# Reading a Mixed Surface: Substitutions in a Minibinder for a DUF982 Domain

This site poses a chemical problem of mixed company. Nonpolar patches of valine, proline, alanine and leucine lie beside several arginines, a glutamate and a scatter of serines and threonines. A side chain that suits one patch may be wrong for its neighbor.

The target is a DUF982 domain-containing protein from unclassified Tianweitania, and the binder is a 66-residue helical minibinder. All structures and binding effects here are computed by a structure prediction model, not measured.

Target sequence: MITTDAFYIPVPLPTGPDTKRDIRTLSEMHEFLSGWPCVRVSPSYEAARRTCSAARAGRLSVEQARRALLTFAQSADFLGYKHPAMPRTGQQ
Starting binder sequence: PSKDEIMADLVSKIFDNIDESDGEEDKIRSNKEAKKTLRELRKLVSPDDKEYKATFDIFVDIVLGN

Computed backbone of the complex, before any changes:
């Protein structure tokens, strides 16, 4: 039986200045988002979290969750090298 | 409320509609409340807000079926 929680294409996430992590499954996406220190309301984070939960429940597709994660990953405000410590966007 | 808070609330409403539909695509695509919420999301989108635009496009795909 083929697991349905695997992404068609891994989502690369920068986790540090020279560090990247490829997220390959809904389970990895869930773990990553659960550990993300989101102290402010972020629409892309919320969308990623909710699509992941819905896809794990079979209510949305895995690809829809992957797209939401990619959107979150491409938001410069939340993927500097550290959430509040990086460039002038989103001052501390 | 801030723009981010309004957007996040609208996101939550769309997922509530998805839950009410049990993930059935025909029910999601015909859900009048989900479409109304999507129209409200569109009001928040501007060309300069790439995060909002990309988030909106995700929900166009979910609610309208691509």
């Amino acid at each position: 039986m083929i697991t349905t929680d695997a992404f068609y294409i891994p989502v690369p996430l920068p986790t540090g200045p020279d560090t990247k992590r490829d997220i390959r499954t809904l389970s990895e996406m869930h773990e990553f988002l659960s550990g993300w220190p989101c102290v402010r309301v972020s629409p892309s984070y919320e969308a990623a979290r909710r699509t992941c939960s819905a896809a794990r429940a079979g209510r949305l597709s895995v690809e829809q969750a992957r797209r939401a994660l990619l959107t979150f990953a491409q938001s410069a405000d939340f993927l500097g090298y550290k959430h509040p410590a990086m460039p002038r966007t989103g001052q501390q | 409320p801030s723009k981010d808070e309004i957007m996040a609330d609208l996101v939550s409403k769309i997922f509530d509609n998805i839950d009410e539909s049990d993930g059935e695509e025909d029910k999601i695509r015909s859900n009048k409340e989900a479409k109304k919420t999507l129209r409200e999301l569109r009001k928040l989108v501007s060309p300069d807000d790439k995060e909002y635009k990309a988030t909106f496009d995700i929900f166009v795909d979910i609610v309208l079926g691509n």

Each candidate carries one or more substitutions in the parent, the best design so far. A candidate becomes the new parent only if it is predicted to be better.

## 1. Positions 8 and 15

Q: The starting design is the first parent. On binder helix 1, Ala8 grazes target Val41, while Phe15 packs against target Arg50, Thr51 and Ala54. What happens with arginine in place of Ala8 and lysine in place of Phe15?

A: Predicted affinity falls sharply, and the parent stays. The model finds no pose it trusts, so no new contacts can be read. One plausible reason is that Lys15 brings positive charge near target Arg50, though the two substitutions are not separated.

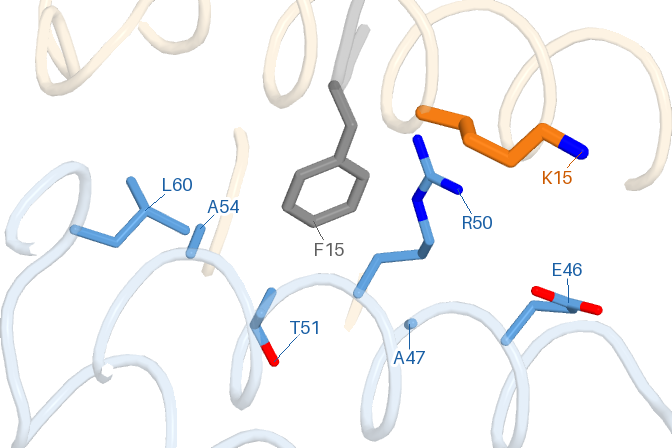
Lysine in place of Phe15 (old side chain gray, new one orange), with target residues including Arg50, Thr51 and Ala54 in blue. Throughout, dashed lines are the polar contacts of just the one model drawn; only those that persist from model to model count as bonds in the text.

## 2. Positions 12 and 32

Q: Ser12, on helix 1, only brushes target Arg50. Lys32, on helix 3, has no steady target contact. How does the parent respond to aspartate in place of Ser12 and proline in place of Lys32?

A: The modelled interface improves, and both substitutions carry forward. Asp12 forms a salt bridge with target Arg50, a natural pairing of opposite charges that probably helps. Pro32 still touches nothing, while Glu51 and Thr55 of the binder now also pack on target Pro43.

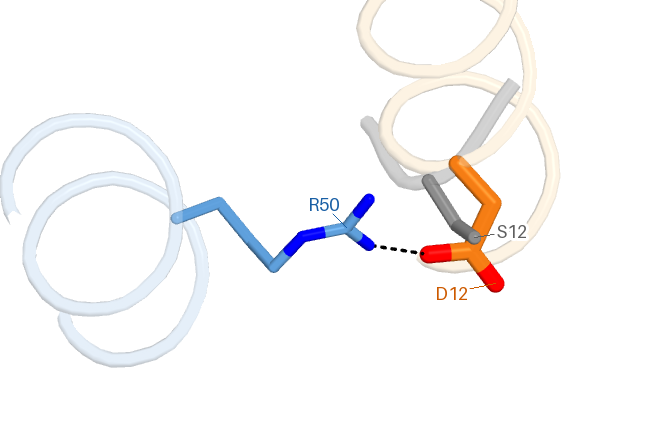
Aspartate in place of Ser12, drawn with target Arg50.

## 3. Positions 12, 61 and 62

Q: In the parent, Asp12 pairs with target Arg50. On helix 4, Asp61 pairs with target Arg67 and Ile62 packs on target Leu60. What follows from lysine in place of Asp12, asparagine in place of Asp61 and valine in place of Ile62?

A: There is a large predicted loss, so the parent is kept. No reliable pose emerges. Lys12 would put like charge opposite target Arg50, a likely contributor, but the candidate cannot apportion blame among the three.

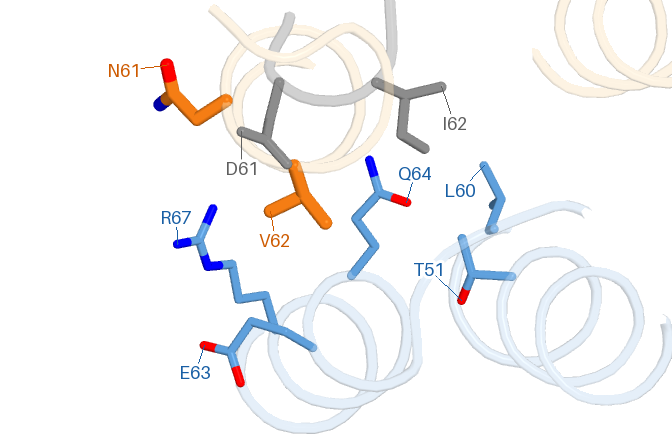
Valine in place of Ile62 and asparagine in place of Asp61, laid onto the earlier design's pose, with target Leu60, Gln64 and Arg67 among the residues drawn.

## 4. Positions 4, 18 and 66

Q: Asp4 packs on target Val41 and Ile18 on target Leu60, both from helix 1. Asn66, in the end loop, has no steady contact. What do leucine in place of Asp4, methionine in place of Ile18 and aspartate in place of Asn66 do?

A: Predicted affinity is lower, and the parent stands. Leu4 packs on target Pro43 instead of Val41, Met18 stays on Leu60, and Asp66 touches nothing steadily. These modest changes do not explain the loss.

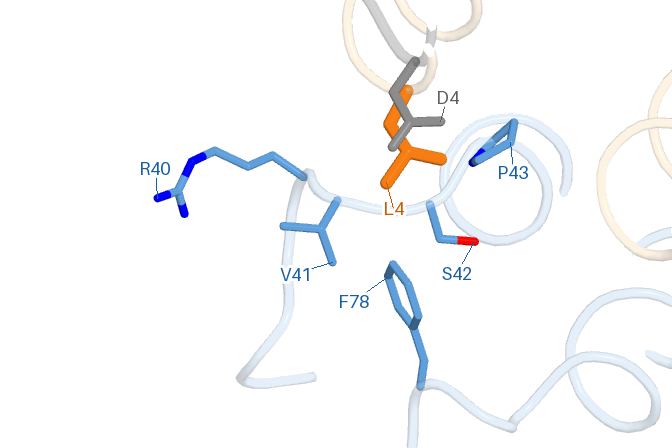
Leucine in place of Asp4, near target Val41 and Pro43.

## 5. Positions 51 and 58

Q: On helix 4, Glu51 hydrogen-bonds to target Ser42 and Ser44, including the Ser44 backbone, and packs on Pro43, Ser44 and Ser75. Ile58 packs on target Arg67, Ala68 and Thr71. Can threonine replace both?

A: The modelled interface deteriorates, leaving the parent unchanged. Thr51 packs only on Ser75 and hydrogen-bonds to the backbone of target Ala76. Thr58 packs on Ala68 and hydrogen-bonds to Thr71. Both threonines are smaller than the residues they replace, which may be why contacts are lost.

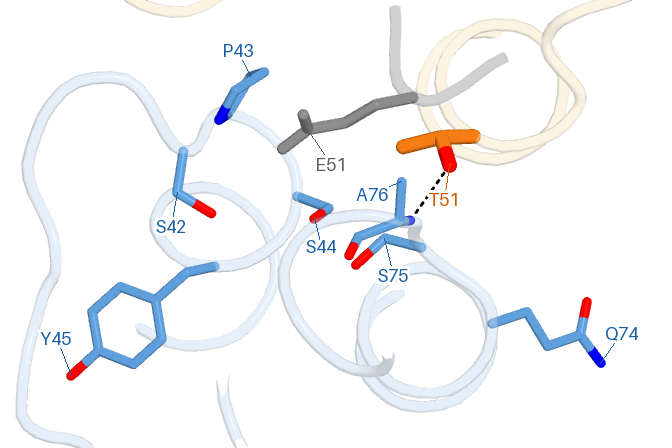
Threonine in place of Glu51, with target Ser42, Ser44, Ser75 and Ala76 among the residues drawn.

## 6. Positions 55, 59 and 61

Q: Three helix 4 residues change together. Thr55 packs on target Pro43, Phe59 on target Ala47, and Asp61 pairs with target Arg67. What do valine in place of Thr55, methionine in place of Phe59 and asparagine in place of Asp61 bring?

A: A predicted gain, and all three carry forward. Val55 packs on Pro43 and Ser44, while Met59 merely skims Ala47. Asn61 gives up the salt bridge but packs on target Gln64 and Arg67 and bonds to Gln64 through both its backbone and its side chain. Nonpolar valine plausibly suits proline better than threonine does, but the gain belongs to the set.

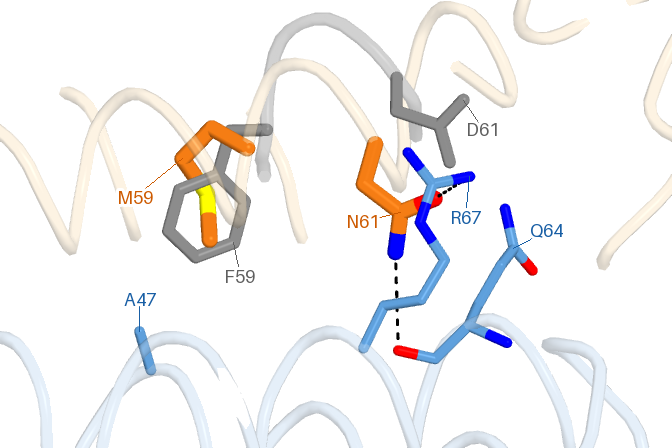
Asparagine in place of Asp61 and methionine in place of Phe59, with target Ala47, Gln64 and Arg67.

## 7. Positions 15, 58 and 62

Q: Phe15 packs on target Arg50 and Thr51, and Ile58 on Ala47, Ala68 and Thr71. Ile62 packs on Thr51 and Leu60, with a backbone hydrogen bond to Gln64. What if histidine replaces Phe15, lysine Ile58 and glutamine Ile62?

A: Predicted affinity drops heavily, and the parent remains. The binder adopts a different pose in which His15 only skirts target Leu70, Thr71 and Gln74, while Lys58 and Gln62 find no steady contact. Swapping three nonpolar side chains for more polar ones likely weakens the packing.

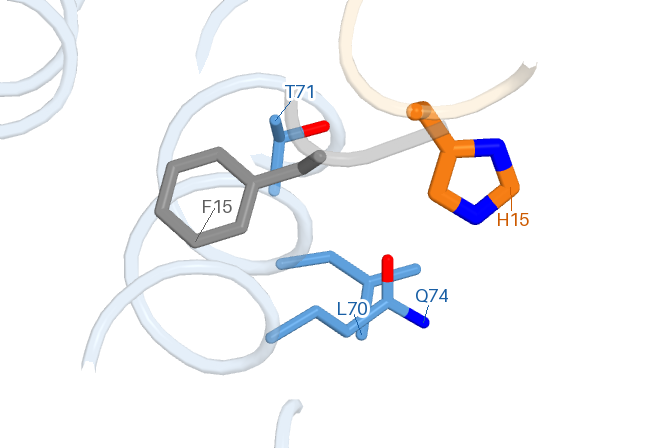
Histidine in place of Phe15, the old binder laid onto the new pose, with target Leu70, Thr71 and Gln74.

## 8. Positions 15, 18 and 55

Q: Phe15 packs on target Arg50 and Thr51, Ile18 on Leu60, and Val55 on Pro43 and Ser44. How does the design take glutamate in place of Phe15, aspartate in place of Ile18 and isoleucine in place of Val55?

A: Badly, with a large predicted loss; the parent is retained. The model commits to no placement. Asp18 would set a charge against nonpolar Leu60, a probable handicap, but the effect of Ile55 is hidden by its companions.

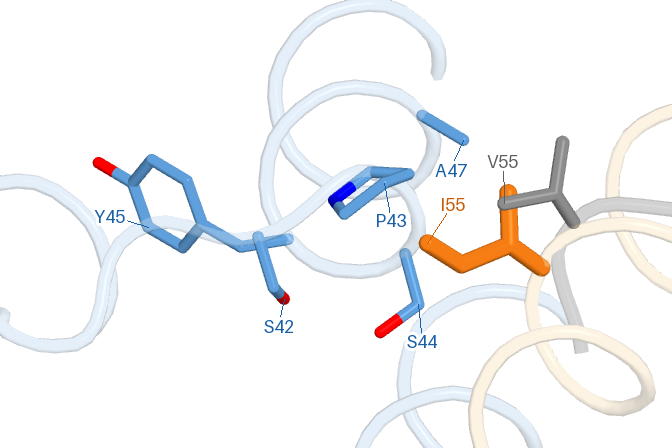
Isoleucine in place of Val55, laid onto the earlier design's pose, with target Pro43 and Ser44 among the residues drawn.

## 9. Positions 12, 51 and 58

Q: Asp12 pairs with target Arg50, Glu51 hydrogen-bonds to Ser42 and Ser44, and Ile58 packs on Ala47, Ala68 and Thr71. What do glutamate in place of Asp12, tyrosine in place of Glu51 and glutamine in place of Ile58 change?

A: Predicted affinity falls, so the parent holds. The pose shifts. Glu12 keeps the Arg50 salt bridge but also lies near target Glu46. Tyr51 packs on Pro43, Ser44 and Ser75 and still bonds to Ser44, but not Ser42. Gln58 gains a hydrogen bond to Thr71 and loses Ala47, perhaps because it is more polar than isoleucine.

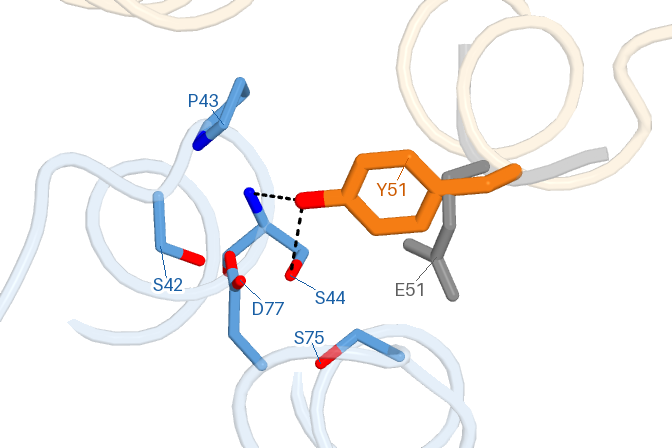
Tyrosine in place of Glu51, the old binder laid onto the new pose, with target Ser42, Pro43, Ser44 and Ser75 among the residues drawn.

## 10. Positions 12, 61, 62 and 66

Q: Asp12 pairs with target Arg50, Asn61 bonds to Gln64 and packs on it and Arg67, Ile62 packs on Thr51 and Leu60, and Asn66 brushes Arg67. What of tryptophan in place of Asp12, serine in place of Asn61, leucine in place of Ile62 and tyrosine in place of Asn66?

A: The modelled interface is worse, and the parent survives. In a shifted pose, Trp12 packs on and hydrogen-bonds to target Glu46. Ser61 only grazes Gln64 and Arg67, Leu62 packs on Leu60 and Gln64, and Tyr66 makes no steady contact. Neutral tryptophan cannot replace the salt bridge to Arg50, which may be part of the cost.

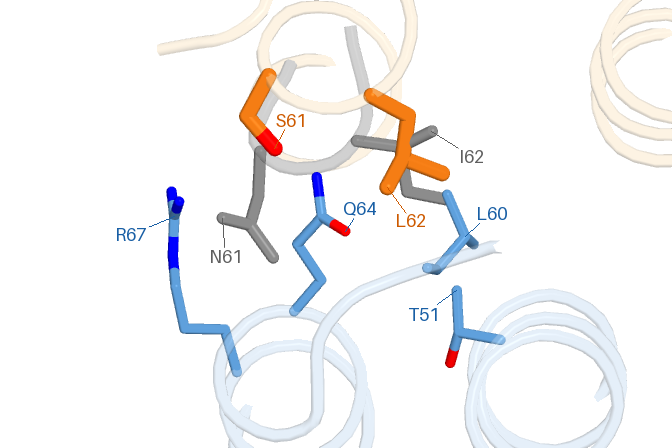
Leucine in place of Ile62 and serine in place of Asn61, with target Thr51, Leu60, Gln64 and Arg67.

## 11. Positions 15, 51 and 62

Q: Phe15 packs on target Arg50 and Thr51, Glu51 hydrogen-bonds to Ser42 and Ser44, and Ile62 packs on Thr51 and Leu60. Will tryptophan in place of Phe15, serine in place of Glu51 and threonine in place of Ile62 serve?

A: The prediction is a steep loss of affinity, with the parent unchanged. No dependable pose appears. Ser51 is shorter than glutamate and uncharged, so it may not reach the same partners; Trp15 cannot be judged alone.

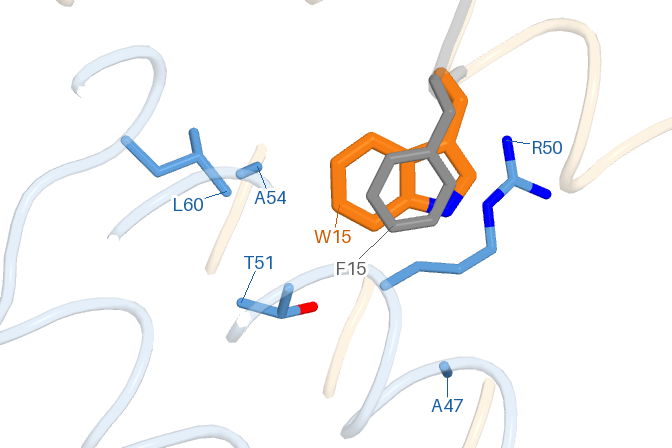
Tryptophan in place of Phe15, with target Arg50, Thr51 and Leu60 among the residues drawn.

## 12. Positions 11 and 19

Q: On helix 1, Val11 lightly touches target Arg50 and Asp19 forms a salt bridge with target Arg59. What results from glutamate in place of Val11 and serine in place of Asp19?

A: A predicted loss, and the parent stays put. Glu11 packs on target Ala47 and its side chain hydrogen-bonds to the Ala47 backbone. Ser19 barely meets Arg59, presumably because it has no charge to pair with the arginine.

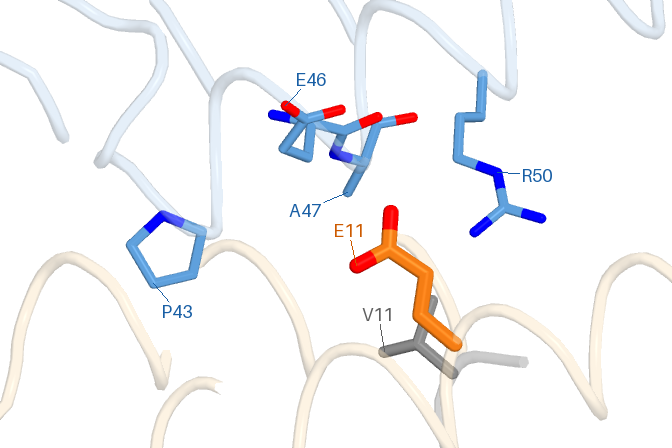
Glutamate in place of Val11, with target Pro43, Glu46, Ala47 and Arg50.

## 13. Positions 50 and 59

Q: Both residues sit on helix 4 with slight contacts: Lys50 with target Ser75, Met59 with target Ala47. What do arginine in place of Lys50 and lysine in place of Met59 do?

A: The modelled interface deteriorates greatly, and the parent is kept. The pose cannot be trusted. Arg50 preserves the positive charge, so Lys59, which puts a charge near nonpolar Ala47, is the likelier culprit, though this is unproven.

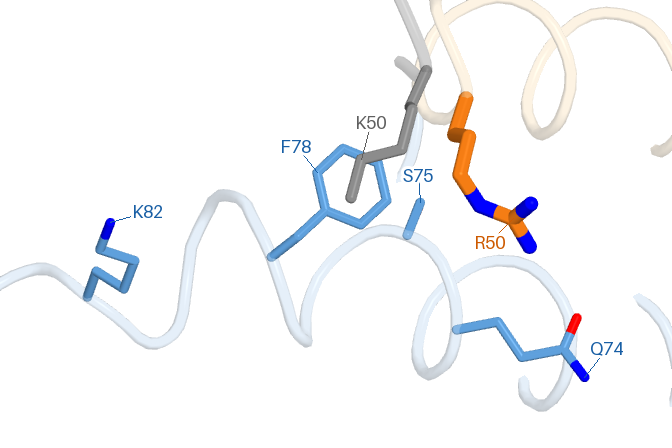
Arginine in place of Lys50, with target Gln74, Ser75, Phe78 and Lys82.

## 14. Positions 51 and 58

Q: Glu51 hydrogen-bonds to target Ser42 and Ser44, and Ile58 packs on Ala47, Ala68 and Thr71. What if alanine replaces Glu51 and lysine replaces Ile58?

A: Predicted affinity is far lower, so the parent remains. The pose shifts, Ala51 has no steady contact, and Lys58 packs on Ala68 alone. Alanine's small nonpolar side chain cannot make glutamate's hydrogen bonds, a likely part of the loss.

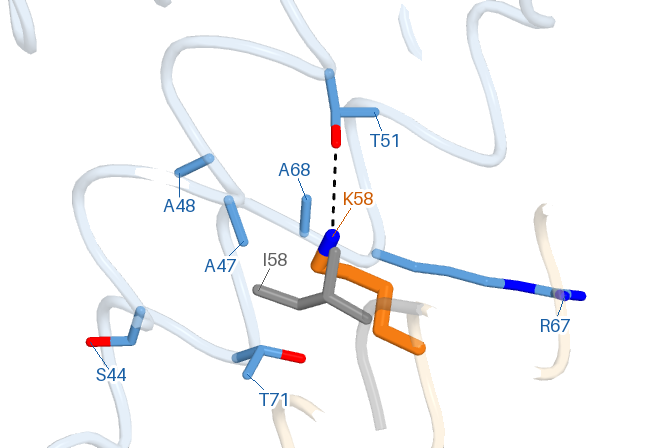
Lysine in place of Ile58, with target Ala47, Ala68 and Thr71 among the residues drawn.

## 15. Positions 51, 54, 59 and 62

Q: Glu51 bonds to target Ser42 and Ser44, Ala54 grazes Ser44, Thr71 and Ser75, Met59 grazes Ala47, and Ile62 packs on Thr51 and Leu60. What do tyrosine in place of Glu51, methionine in place of Ala54, glutamine in place of Met59 and lysine in place of Ile62 yield?

A: A large predicted loss; the parent is unchanged. The pose shifts. Tyr51 packs on Pro43 and Ser44 without hydrogen bonds, Gln59 hydrogen-bonds to Thr51, and Lys62 packs only on Gln64. Met54 packs on Ala47, Ala68 and Thr71, while Ile58 loses Ala47 and Thr71, so the larger side chain may be crowding it out.

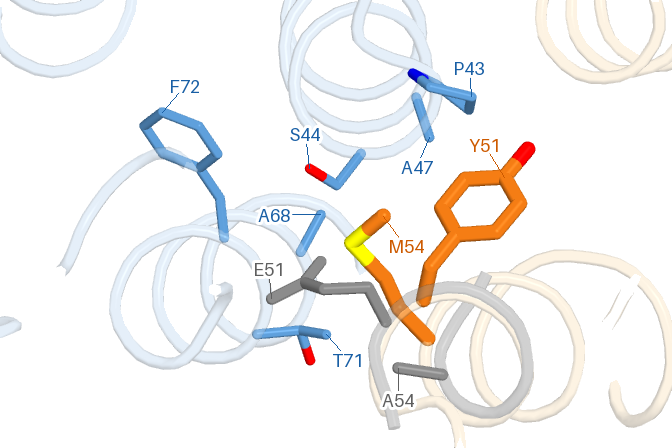
Tyrosine in place of Glu51 and methionine in place of Ala54, the old binder laid onto the new pose, with target Pro43, Ser44, Ala47 and Thr71 among the residues drawn.

## 16. Positions 15, 18, 19 and 54

Q: Phe15 packs on target Arg50 and Thr51, Ile18 packs on Leu60, Asp19 pairs with Arg59, and Ala54 grazes Ser44, Thr71 and Ser75. What do methionine in place of Phe15, valine in place of Ile18, glutamate in place of Asp19 and glycine in place of Ala54 do?

A: Predicted affinity rises, and all four carry forward. Met15 and Val18 keep their predecessors' packing, probably because both remain nonpolar. Glu19 pairs with Arg50 instead of Arg59, and Gly54 only grazes Thr71. The pose shifts, bringing Asp4 onto Val41 and Pro43 and Glu5 onto Val41, but Asn61 loses its two backbone-related bonds to Gln64. Which substitution matters most is unresolved.

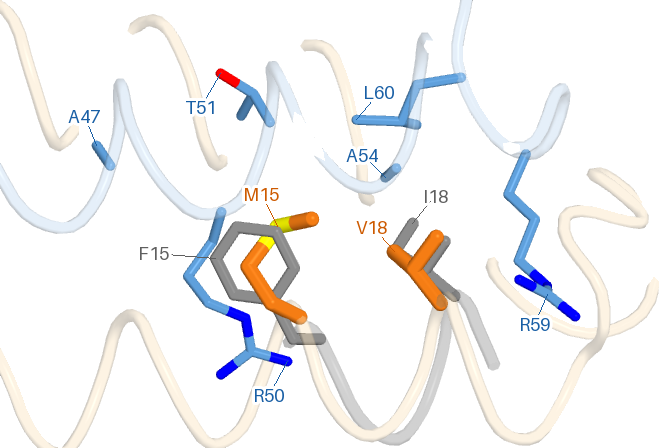
Methionine in place of Phe15 and valine in place of Ile18, with target Arg50, Thr51 and Leu60 among the residues drawn.

## 17. Positions 10 and 26

Q: Leu10 on helix 1 and Asp26 on helix 2 have no steady target contact. Do histidine in place of Leu10 and lysine in place of Asp26 matter?

A: Predicted affinity is essentially unchanged, and the parent is kept. Neither new residue gains a steady contact, which fits positions lying away from the interface.

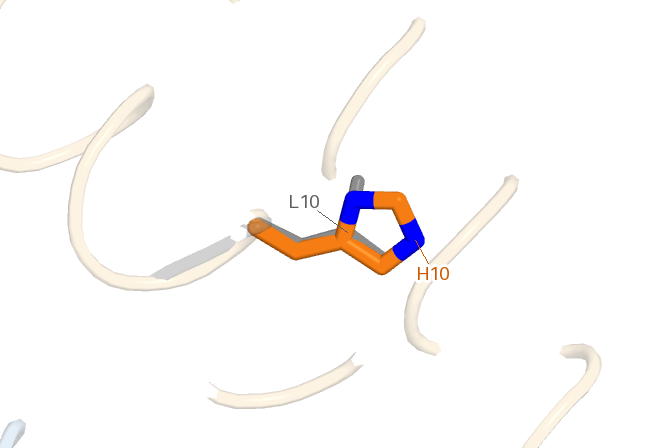
Histidine in place of Leu10, with no target residue close enough to be drawn.

## 18. Positions 4, 19, 57 and 61

Q: Asp4 packs on target Val41 and Pro43, Glu19 pairs with Arg50, Asp57 grazes Arg67, and Asn61 hydrogen-bonds to Gln64. What follows from histidine in place of Asp4, isoleucine in place of Glu19 and alanine in place of both Asp57 and Asn61?

A: The modelled interface weakens, and the parent stays. His4 keeps Pro43 but loses Val41, Ile19 packs on Arg59, Ala57 has no steady contact, and Ala61 barely meets Gln64. Uncharged Ile19 cannot form the salt bridge to Arg50, a plausible share of the loss.

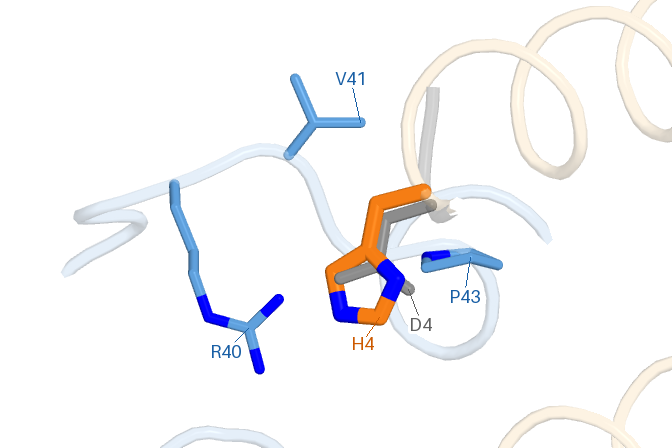
Histidine in place of Asp4, with target Arg40, Val41 and Pro43.

## The best design

The best design overall is candidate 16, which also carries the substitutions from candidates 2 and 6. Its predicted affinity is far higher than that of the starting design.

Best binder sequence: PSKDEIMADLVDKIMDNVEESDGEEDKIRSNPEAKKTLRELRKLVSPDDKEYKGVFDIMVNIVLGN

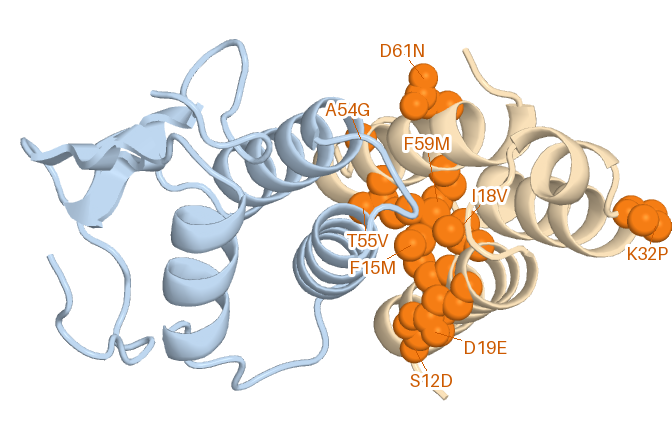
The whole complex, target pale blue and binder pale orange, with side chains that differ from the start shown as orange spheres.

## What this target wants from a binder

The predictions favor a binder that matches each patch in kind. Because substitutions came in groups, these lessons are tendencies, not proofs.

On helix 1, position 15 favors a nonpolar side chain against target Arg50 and Thr51. Phenylalanine and methionine serve there, while candidates with lysine, histidine, glutamate or tryptophan all fare much worse. Position 18 favors isoleucine or valine on target Leu60. Positions 12 and 19 favor acids that can pair with the target's arginines; lysine at 12 and uncharged residues at either position appear only in candidates that lose or, at 12, in the weaker starting design.

On helix 4, glutamate at 51 suits target Ser42 and Ser44, and every candidate replacing it loses. Isoleucine at 58 and 62 also outlasts every alternative tried, polar or charged at 58 and even nonpolar at 62. Valine at 55 suits target Pro43, and asparagine at 61 suits Gln64.

The predictions advise against placing positive charge near target Arg50, charge against Leu60 or Ala47, or short side chains at position 51. Positions 10 and 26 look tolerant, which makes them poor places to seek affinity.